Student: The target is a MoaD/ThiS family protein from Chloroflexota, possibly just one domain of it: MKVSVEFYGQSRIISGTASIDLEIFEEPEISSNVLCRYLVEKLPALLDTVISCDTDMVLPSYMCNLNGYSFVGQNFKVSNGDTVLVIPSQSGG

The starting nanobody, numbered sequentially along its chain, is: EVQLVESGGGTVQPGGSLRLSCEVSGTTVDNTEAGWDRQAPGKQRELVATILDDDRKIYADSVKGRFAISRDKDKNTVYLEMNNLKPEDTAVYYCDVLWEDEDTGTLVDSWGQGTQVTVSS

Here is the predicted structure of the unmutated complex.
Amino acid sequence: MKVSVEFYGQSRIISGTASIDLEIFEEPEISSNVLCRYLVEKLPALLDTVISCDTDMVLPSYMCNLNGYSFVGQNFKVSNGDTVLVIPSQSGG
Amino acid sequence: EVQLVESGGGTVQPGGSLRLSCEVSGTTVDNTEAGWDRQAPGKQRELVATILDDDRKIYADSVKGRFAISRDKDKNTVYLEMNNLKPEDTAVYYCDVLWEDEDTGTLVDSWGQGTQVTVSS
Repeated sequence: MKVSVEFYGQSRIISGTASIDLEIFEEPEISSNVLCRYLVEKLPALLDTVISCDTDMVLPSYMCNLNGYSFVGQNFKVSNGDTVLVIPSQSGG
Repeated sequence: EVQLVESGGGTVQPGGSLRLSCEVSGTTVDNTEAGWDRQAPGKQRELVATILDDDRKIYADSVKGRFAISRDKDKNTVYLEMNNLKPEDTAVYYCDVLWEDEDTGTLVDSWGQGTQVTVSS
């Protein structure tokens, strides 16, 4: 499957890129935790700056938006052709 | 020095409309990330709307279809049009802009002082 991840705010600077495309063979759907592990593997700078090593979830200073129209919680599923937007959040400080 | 000044808040009845303005000086609103948050008494601050550097617009589920974010690069102003207002929209609304501080090479997220929106019957 193919998934795009776009980075906004400080996460764009931290990752060194505006976006990354992931190709994950023979998987029709993955969990958000699996996605986060792939992201850290490809972009190690995200560890403990954007993505928590303890939870495999984005830190409270970020929110995930699915396909530009749904903010999702801590646990969500990602399917082929999805785009995940990593957007700064004020709530975690 | 970057400064943001919000205006356009006030008291309105349910179903009413307001347009908030955020005038920005010291940096441009063109091709940048900008947005609006809100904070109701006793609650955490929450994202309301974001306009991305490529003009895509992202909304919280609670306001989708009712609110519209935009920017005017000639006036260097970010707007939030709020329609069909509900009592749960009552909050202080804050605008922000993300800008690059060339002295430090870092992104800075600057916020205004906020404008009060009250929706009551």

Tutor: All structures and outcomes here are computed rather than measured, with effects on binding inferred from models of the complex.

Student: What does L98S do in the binder's CDR3?

Tutor: The starting design has no reliable placement on the target, so L98 has no known partner. With serine, predicted binding is weaker. The placement stays uncertain, and the starting design remains the parent.

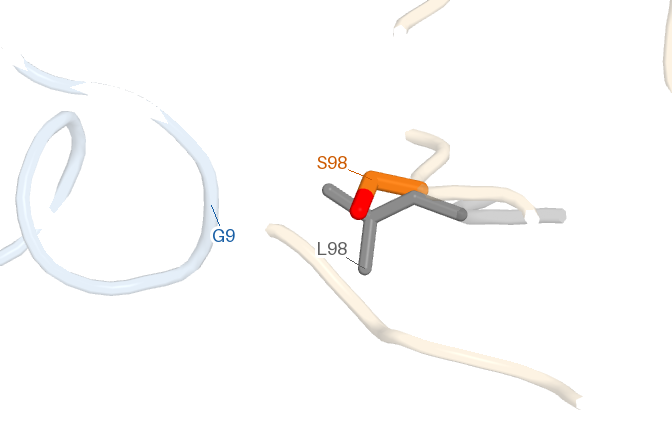
L98S near target G9, with the old side chain in gray, the new one in orange and target residues in blue. Throughout, dashed lines are the polar contacts of just the one model drawn; the description keeps to bonds found in a majority of the models.

Student: And E33Y, exchanging an acid for an aromatic ring in CDR1?

Tutor: E33 has no dependable contacts either. The candidate underperforms in silico, and without a settled complex the ring cannot be assigned a role.

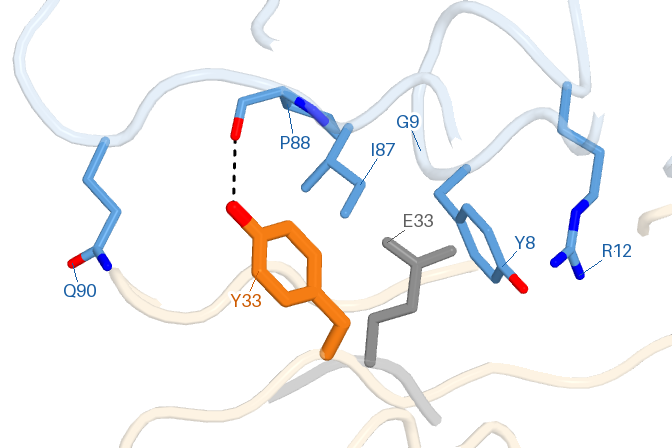
E33Y with target Y8, G9, R12, I87, P88 and Q90.

Student: What about L52M in CDR2, where the leucine's partners are also unknown?

Tutor: Predicted affinity falls. Methionine is hydrophobic too, and more flexible, but it brings no trustworthy pose.

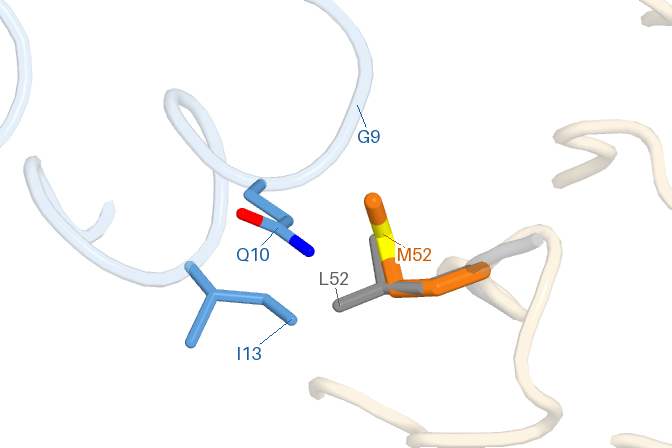
L52M with target G9, Q10 and I13, the old binder overlaid on the new pose.

Student: Suppose CDR2 takes D53E/R56H/I58E together.

Tutor: None of the original residues has an established contact. The combination is predicted to diminish binding. It makes the loop more negative, but the docking remains unresolved and no single mutation can be blamed.

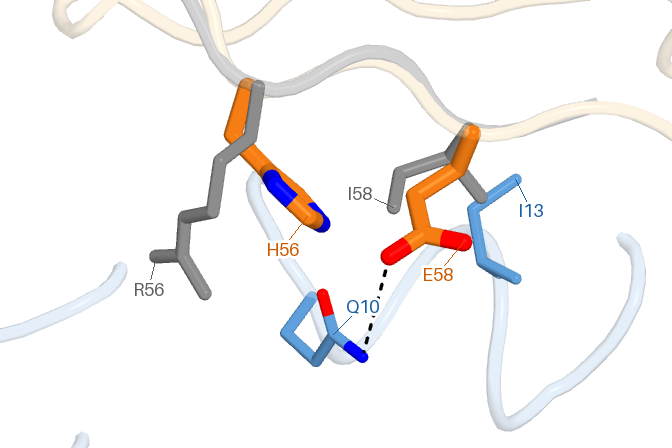
I58E and R56H with target Q10 and I13, the old binder overlaid on the new pose.

Student: How does D53E fare alone?

Tutor: This lengthens an aspartate with no known partner while keeping its charge. Predicted affinity is lower, and there are no reliable contacts to explain why.

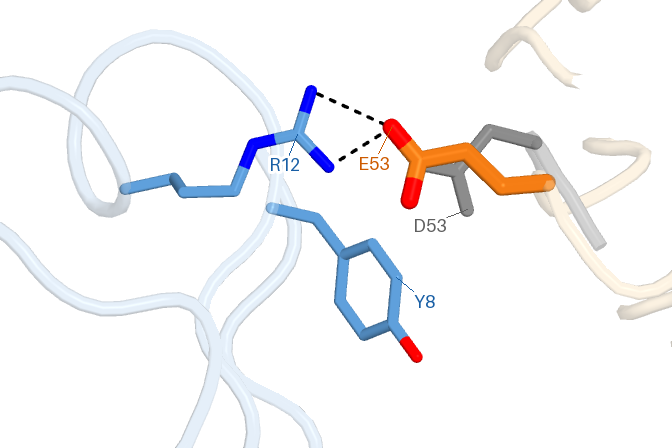
D53E beside target Y8 and R12.

Student: What if I58, still unplaced, becomes small and polar through I58S?

Tutor: That candidate underperforms the parent in silico. Serine leaves the binder's position in doubt.

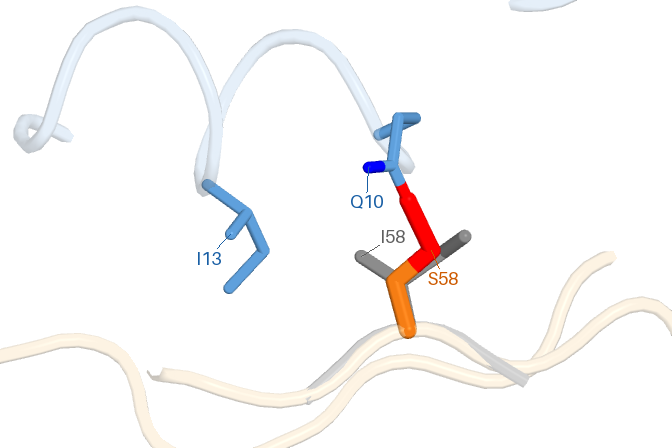
I58S with target Q10 and I13, the old binder overlaid on the new pose.

Student: And D53S/I58F/L98V, across CDR2 and CDR3?

Tutor: Again the old contacts are undefined. Predicted binding is weaker. Removing a charge, adding a ring and shortening a leucine together yield no convincing complex.

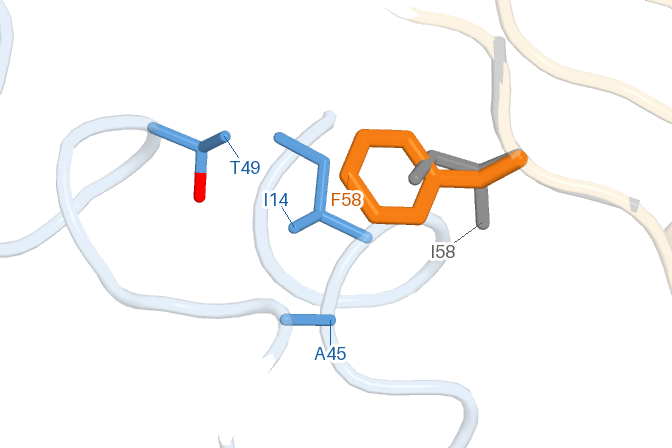
I58F with target I14, A45 and T49, the old binder overlaid on the new pose.

Student: What does L98T do to that unassigned CDR3 leucine position?

Tutor: Predicted affinity drops. Like serine, threonine puts a hydroxyl there without settling the pose.

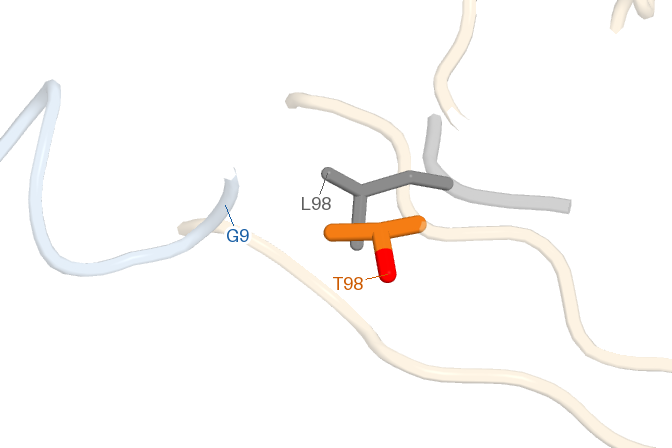
L98T near target G9.

Student: How about T50Y/R56H/I58H, putting rings into CDR2?

Tutor: We have no firm contacts for the residues replaced. The set is predicted to diminish binding, and the docking is too uncertain to separate its effects.

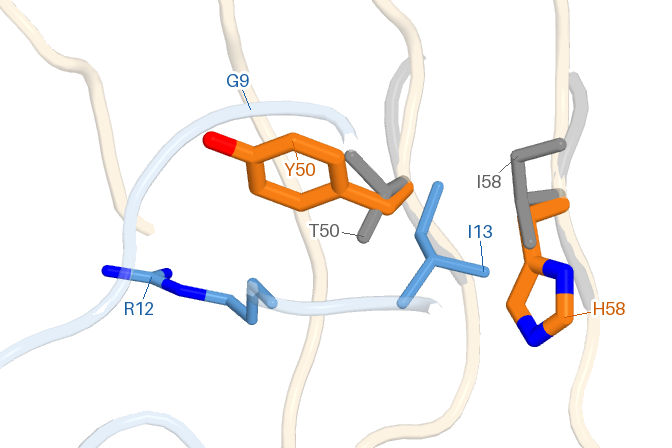
I58H and T50Y with target G9, R12 and I13, the old binder overlaid on the new pose.

Student: And L107H, further along CDR3?

Tutor: L107 has no identifiable partner in this parent. With the more polar histidine, predicted affinity is lower and the placement still doubtful, so the candidate is set aside like those before it.

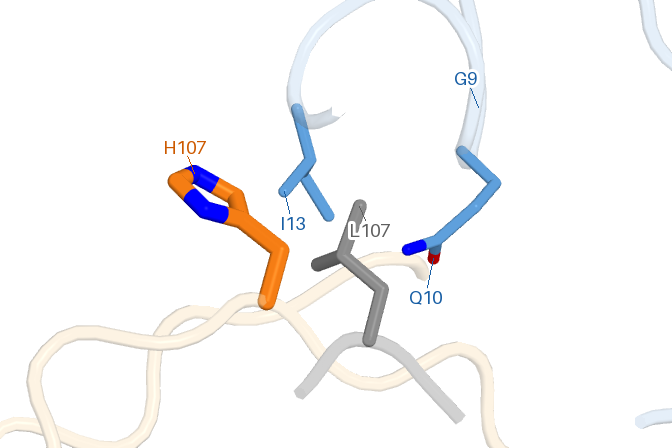
L107H with target G9, Q10 and I13.

Student: What does I58L do, swapping one isomer for another?

Tutor: I58 has no defined contacts. With leucine, predicted binding is much stronger, and this becomes the parent. A credible pose appears, with L58 resting against target N65, G68, F71, L85 and I87. Leucine branches one carbon further from the backbone than isoleucine, which may suit this partly hydrophobic patch. Shape seems to matter as well as greasiness.

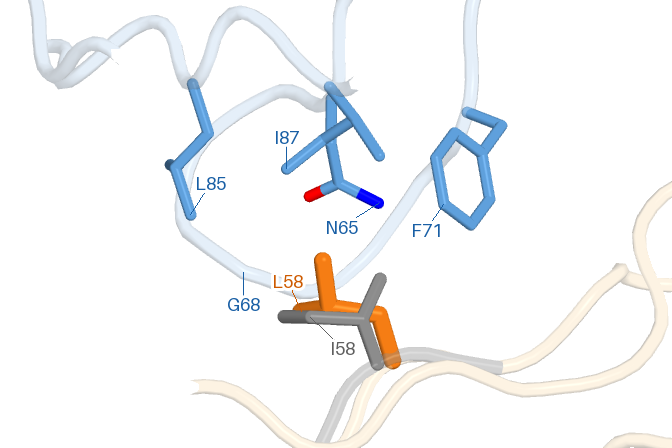
I58L with target N65, G68, F71, L85 and I87.

Student: From this parent, what happens with L98E?

Tutor: Binder L98 now lies against target G9. With glutamate, predicted affinity falls, so the parent stays. E98 only grazes G9, probably giving up nonpolar contact without finding a partner for its charge.

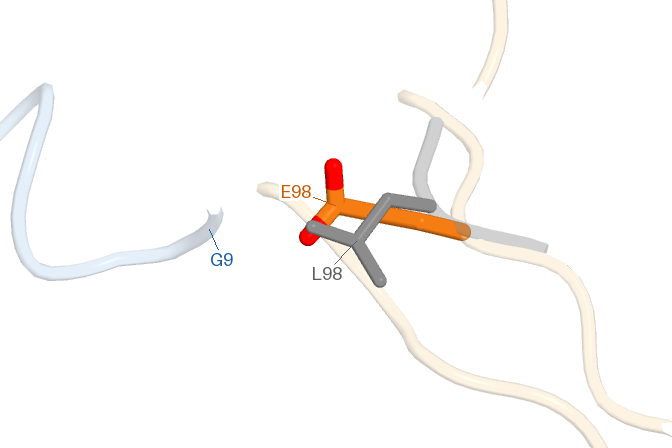
L98E near target G9.

Student: What about E33I/L98E/D109M?

Tutor: Binder E33 contacts target Y8 and hydrogen-bonds to the backbone of G9. Binder L98 touches G9, while D109, in CDR3, has no consistent partner. This candidate outperforms the parent in silico and replaces it.

Binder I33 now sits against target Y8 and P88, and M109 also meets P88. Binder E98 touches G9 and P88 and hydrogen-bonds to the backbone of target Q10. The backbone of binder L107 gains a hydrogen bond to Q10 too, although L58 loses target L85 and I87.

Plausibly, exchanging two acids for hydrophobic side chains suits the proline ring and helps seat E98. Since L98E alone underperforms in silico, its effect appears to depend on its neighbors, but no one mutation can take the credit.

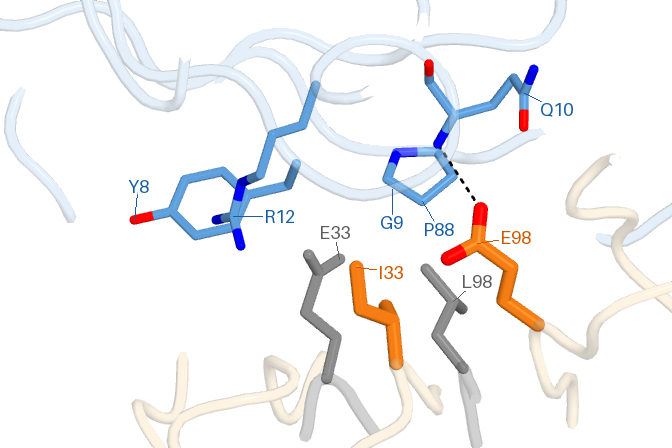
E33I and L98E with target Y8, G9, Q10, R12 and P88.

Student: What does L52G/R56Y/L107Q change?

Tutor: Binder L52 leans on target Y8 and I87. Binder R56 forms a salt bridge with target E6 and a hydrogen bond with Y8. Binder L107 covers target G9, Q10 and I13, besides making its backbone bond.

Predicted affinity falls sharply, and the parent is kept. The candidate no longer has a reliable pose. Removing two hydrophobic side chains and a charge pair at once is the likely cause, though their shares are unknown.

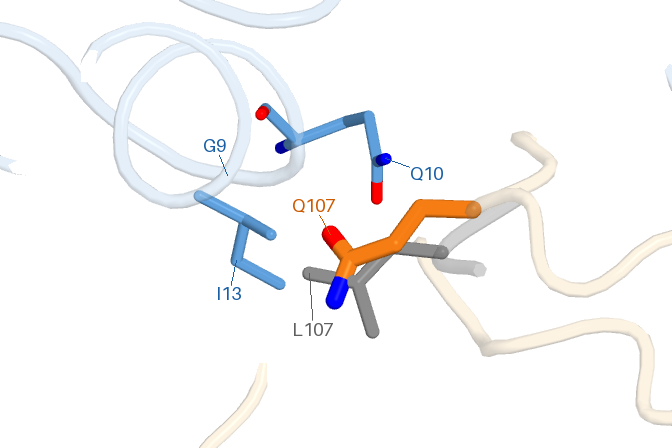
L107Q with target G9, Q10 and I13, the variant overlaid on the earlier design's pose.

Student: What if L58I restores the original residue in this background?

Tutor: L58 currently touches target N65, G68 and F71. Predicted binding is far weaker with isoleucine, so leucine stays. I58 keeps G68 and F71 but loses N65, while binder R45 picks up target Q90 and binder L47 picks up target M63. Those additions evidently do not compensate. The contact changes look modest for so large an effect, but both directions of this swap favor leucine's shape.

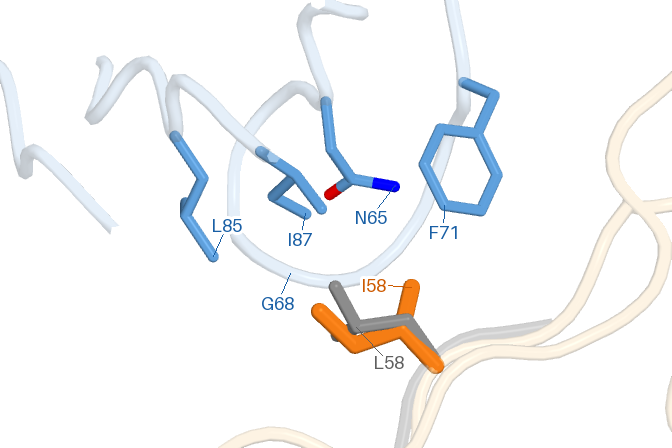
L58I with target N65, G68, F71, L85 and I87.

Student: And D96E in CDR3?

Tutor: D96 makes no lasting contact with the target. Predicted affinity rises greatly, giving a new parent. Binder E96 touches and hydrogen-bonds to target S89, and also bonds to the backbone of Q90. Elsewhere, binder L47 gains target M63 and binder T50 gains target F71. The charge is unchanged, so the extra methylene probably lets the carboxylate reach the loop at the target's C-terminal end.

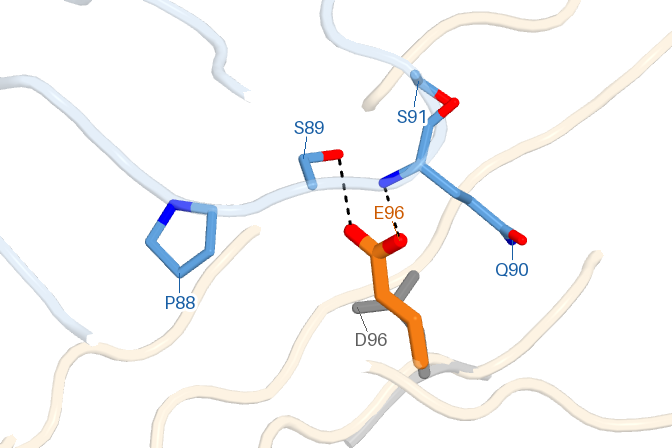
D96E with target P88, S89, Q90 and S91.

Student: What does E96S do to the residue making those bonds to S89 and Q90?

Tutor: Predicted affinity is much lower, and glutamate is retained. S96 has no steady partner. Binder D37 also loses its hydrogen bond to target S91, and binder L52 loses target I87. Serine and aspartate can both form hydrogen bonds, but both seem too short here.

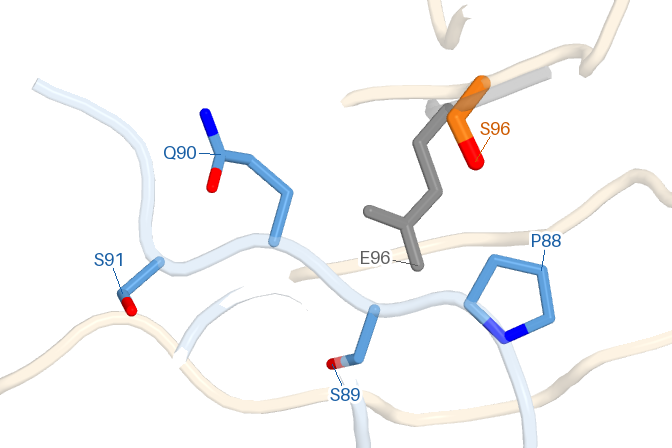
E96S with target P88, S89, Q90 and S91.

Student: Which design is best overall?

Tutor: The one carrying E33I/I58L/D96E/L98E/D109M. Its predicted binding is far stronger than the starting design's, and its interface is modelled with confidence: EVQLVESGGGTVQPGGSLRLSCEVSGTTVDNTIAGWDRQAPGKQRELVATILDDDRKLYADSVKGRFAISRDKDKNTVYLEMNNLKPEDTAVYYCEVEWEDEDTGTLVMSWGQGTQVTVSS

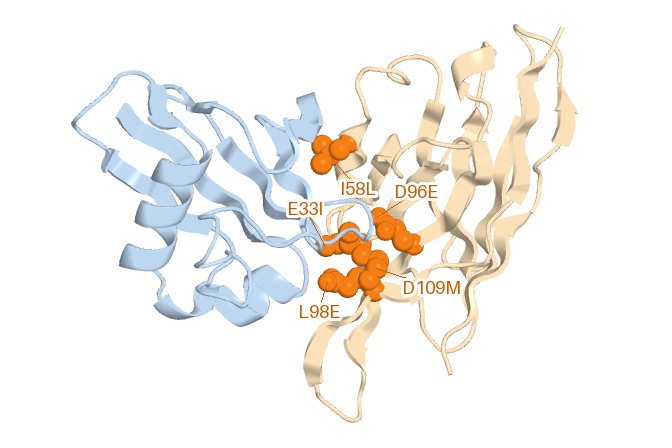
The whole final complex, with the target in pale blue, the binder in pale orange and side chains that differ from the start as orange spheres.

Student: So what does this target want from a binder?

Tutor: The predictions most clearly favor leucine at binder position 58, against target N65, G68 and F71, and glutamate at 96, long enough to reach target S89 and Q90.

They also favor nonpolar cover for the target's exposed hydrophobic residues. Binder I33, L52 and M109 share Y8, I87 and P88, L107 covers G9, Q10 and I13, and L47 and T50 lie over the M63 and F71 patch. Binder E98 bonds to the backbone of target Q10, but is supported only alongside I33 and M109.

Polar partners complete the model. Binder R56 pairs with target E6, and binder D53 with target R12. From the framework, D37 bonds to target S91, K64 bonds to the backbone of target Y69, and W111 rests against target Q90. These contacts have less individual evidence behind them.

The predictions argue against isoleucine or serine at 58, short side chains at 96, L98E on its own, and giving up L52, R56 and L107 together.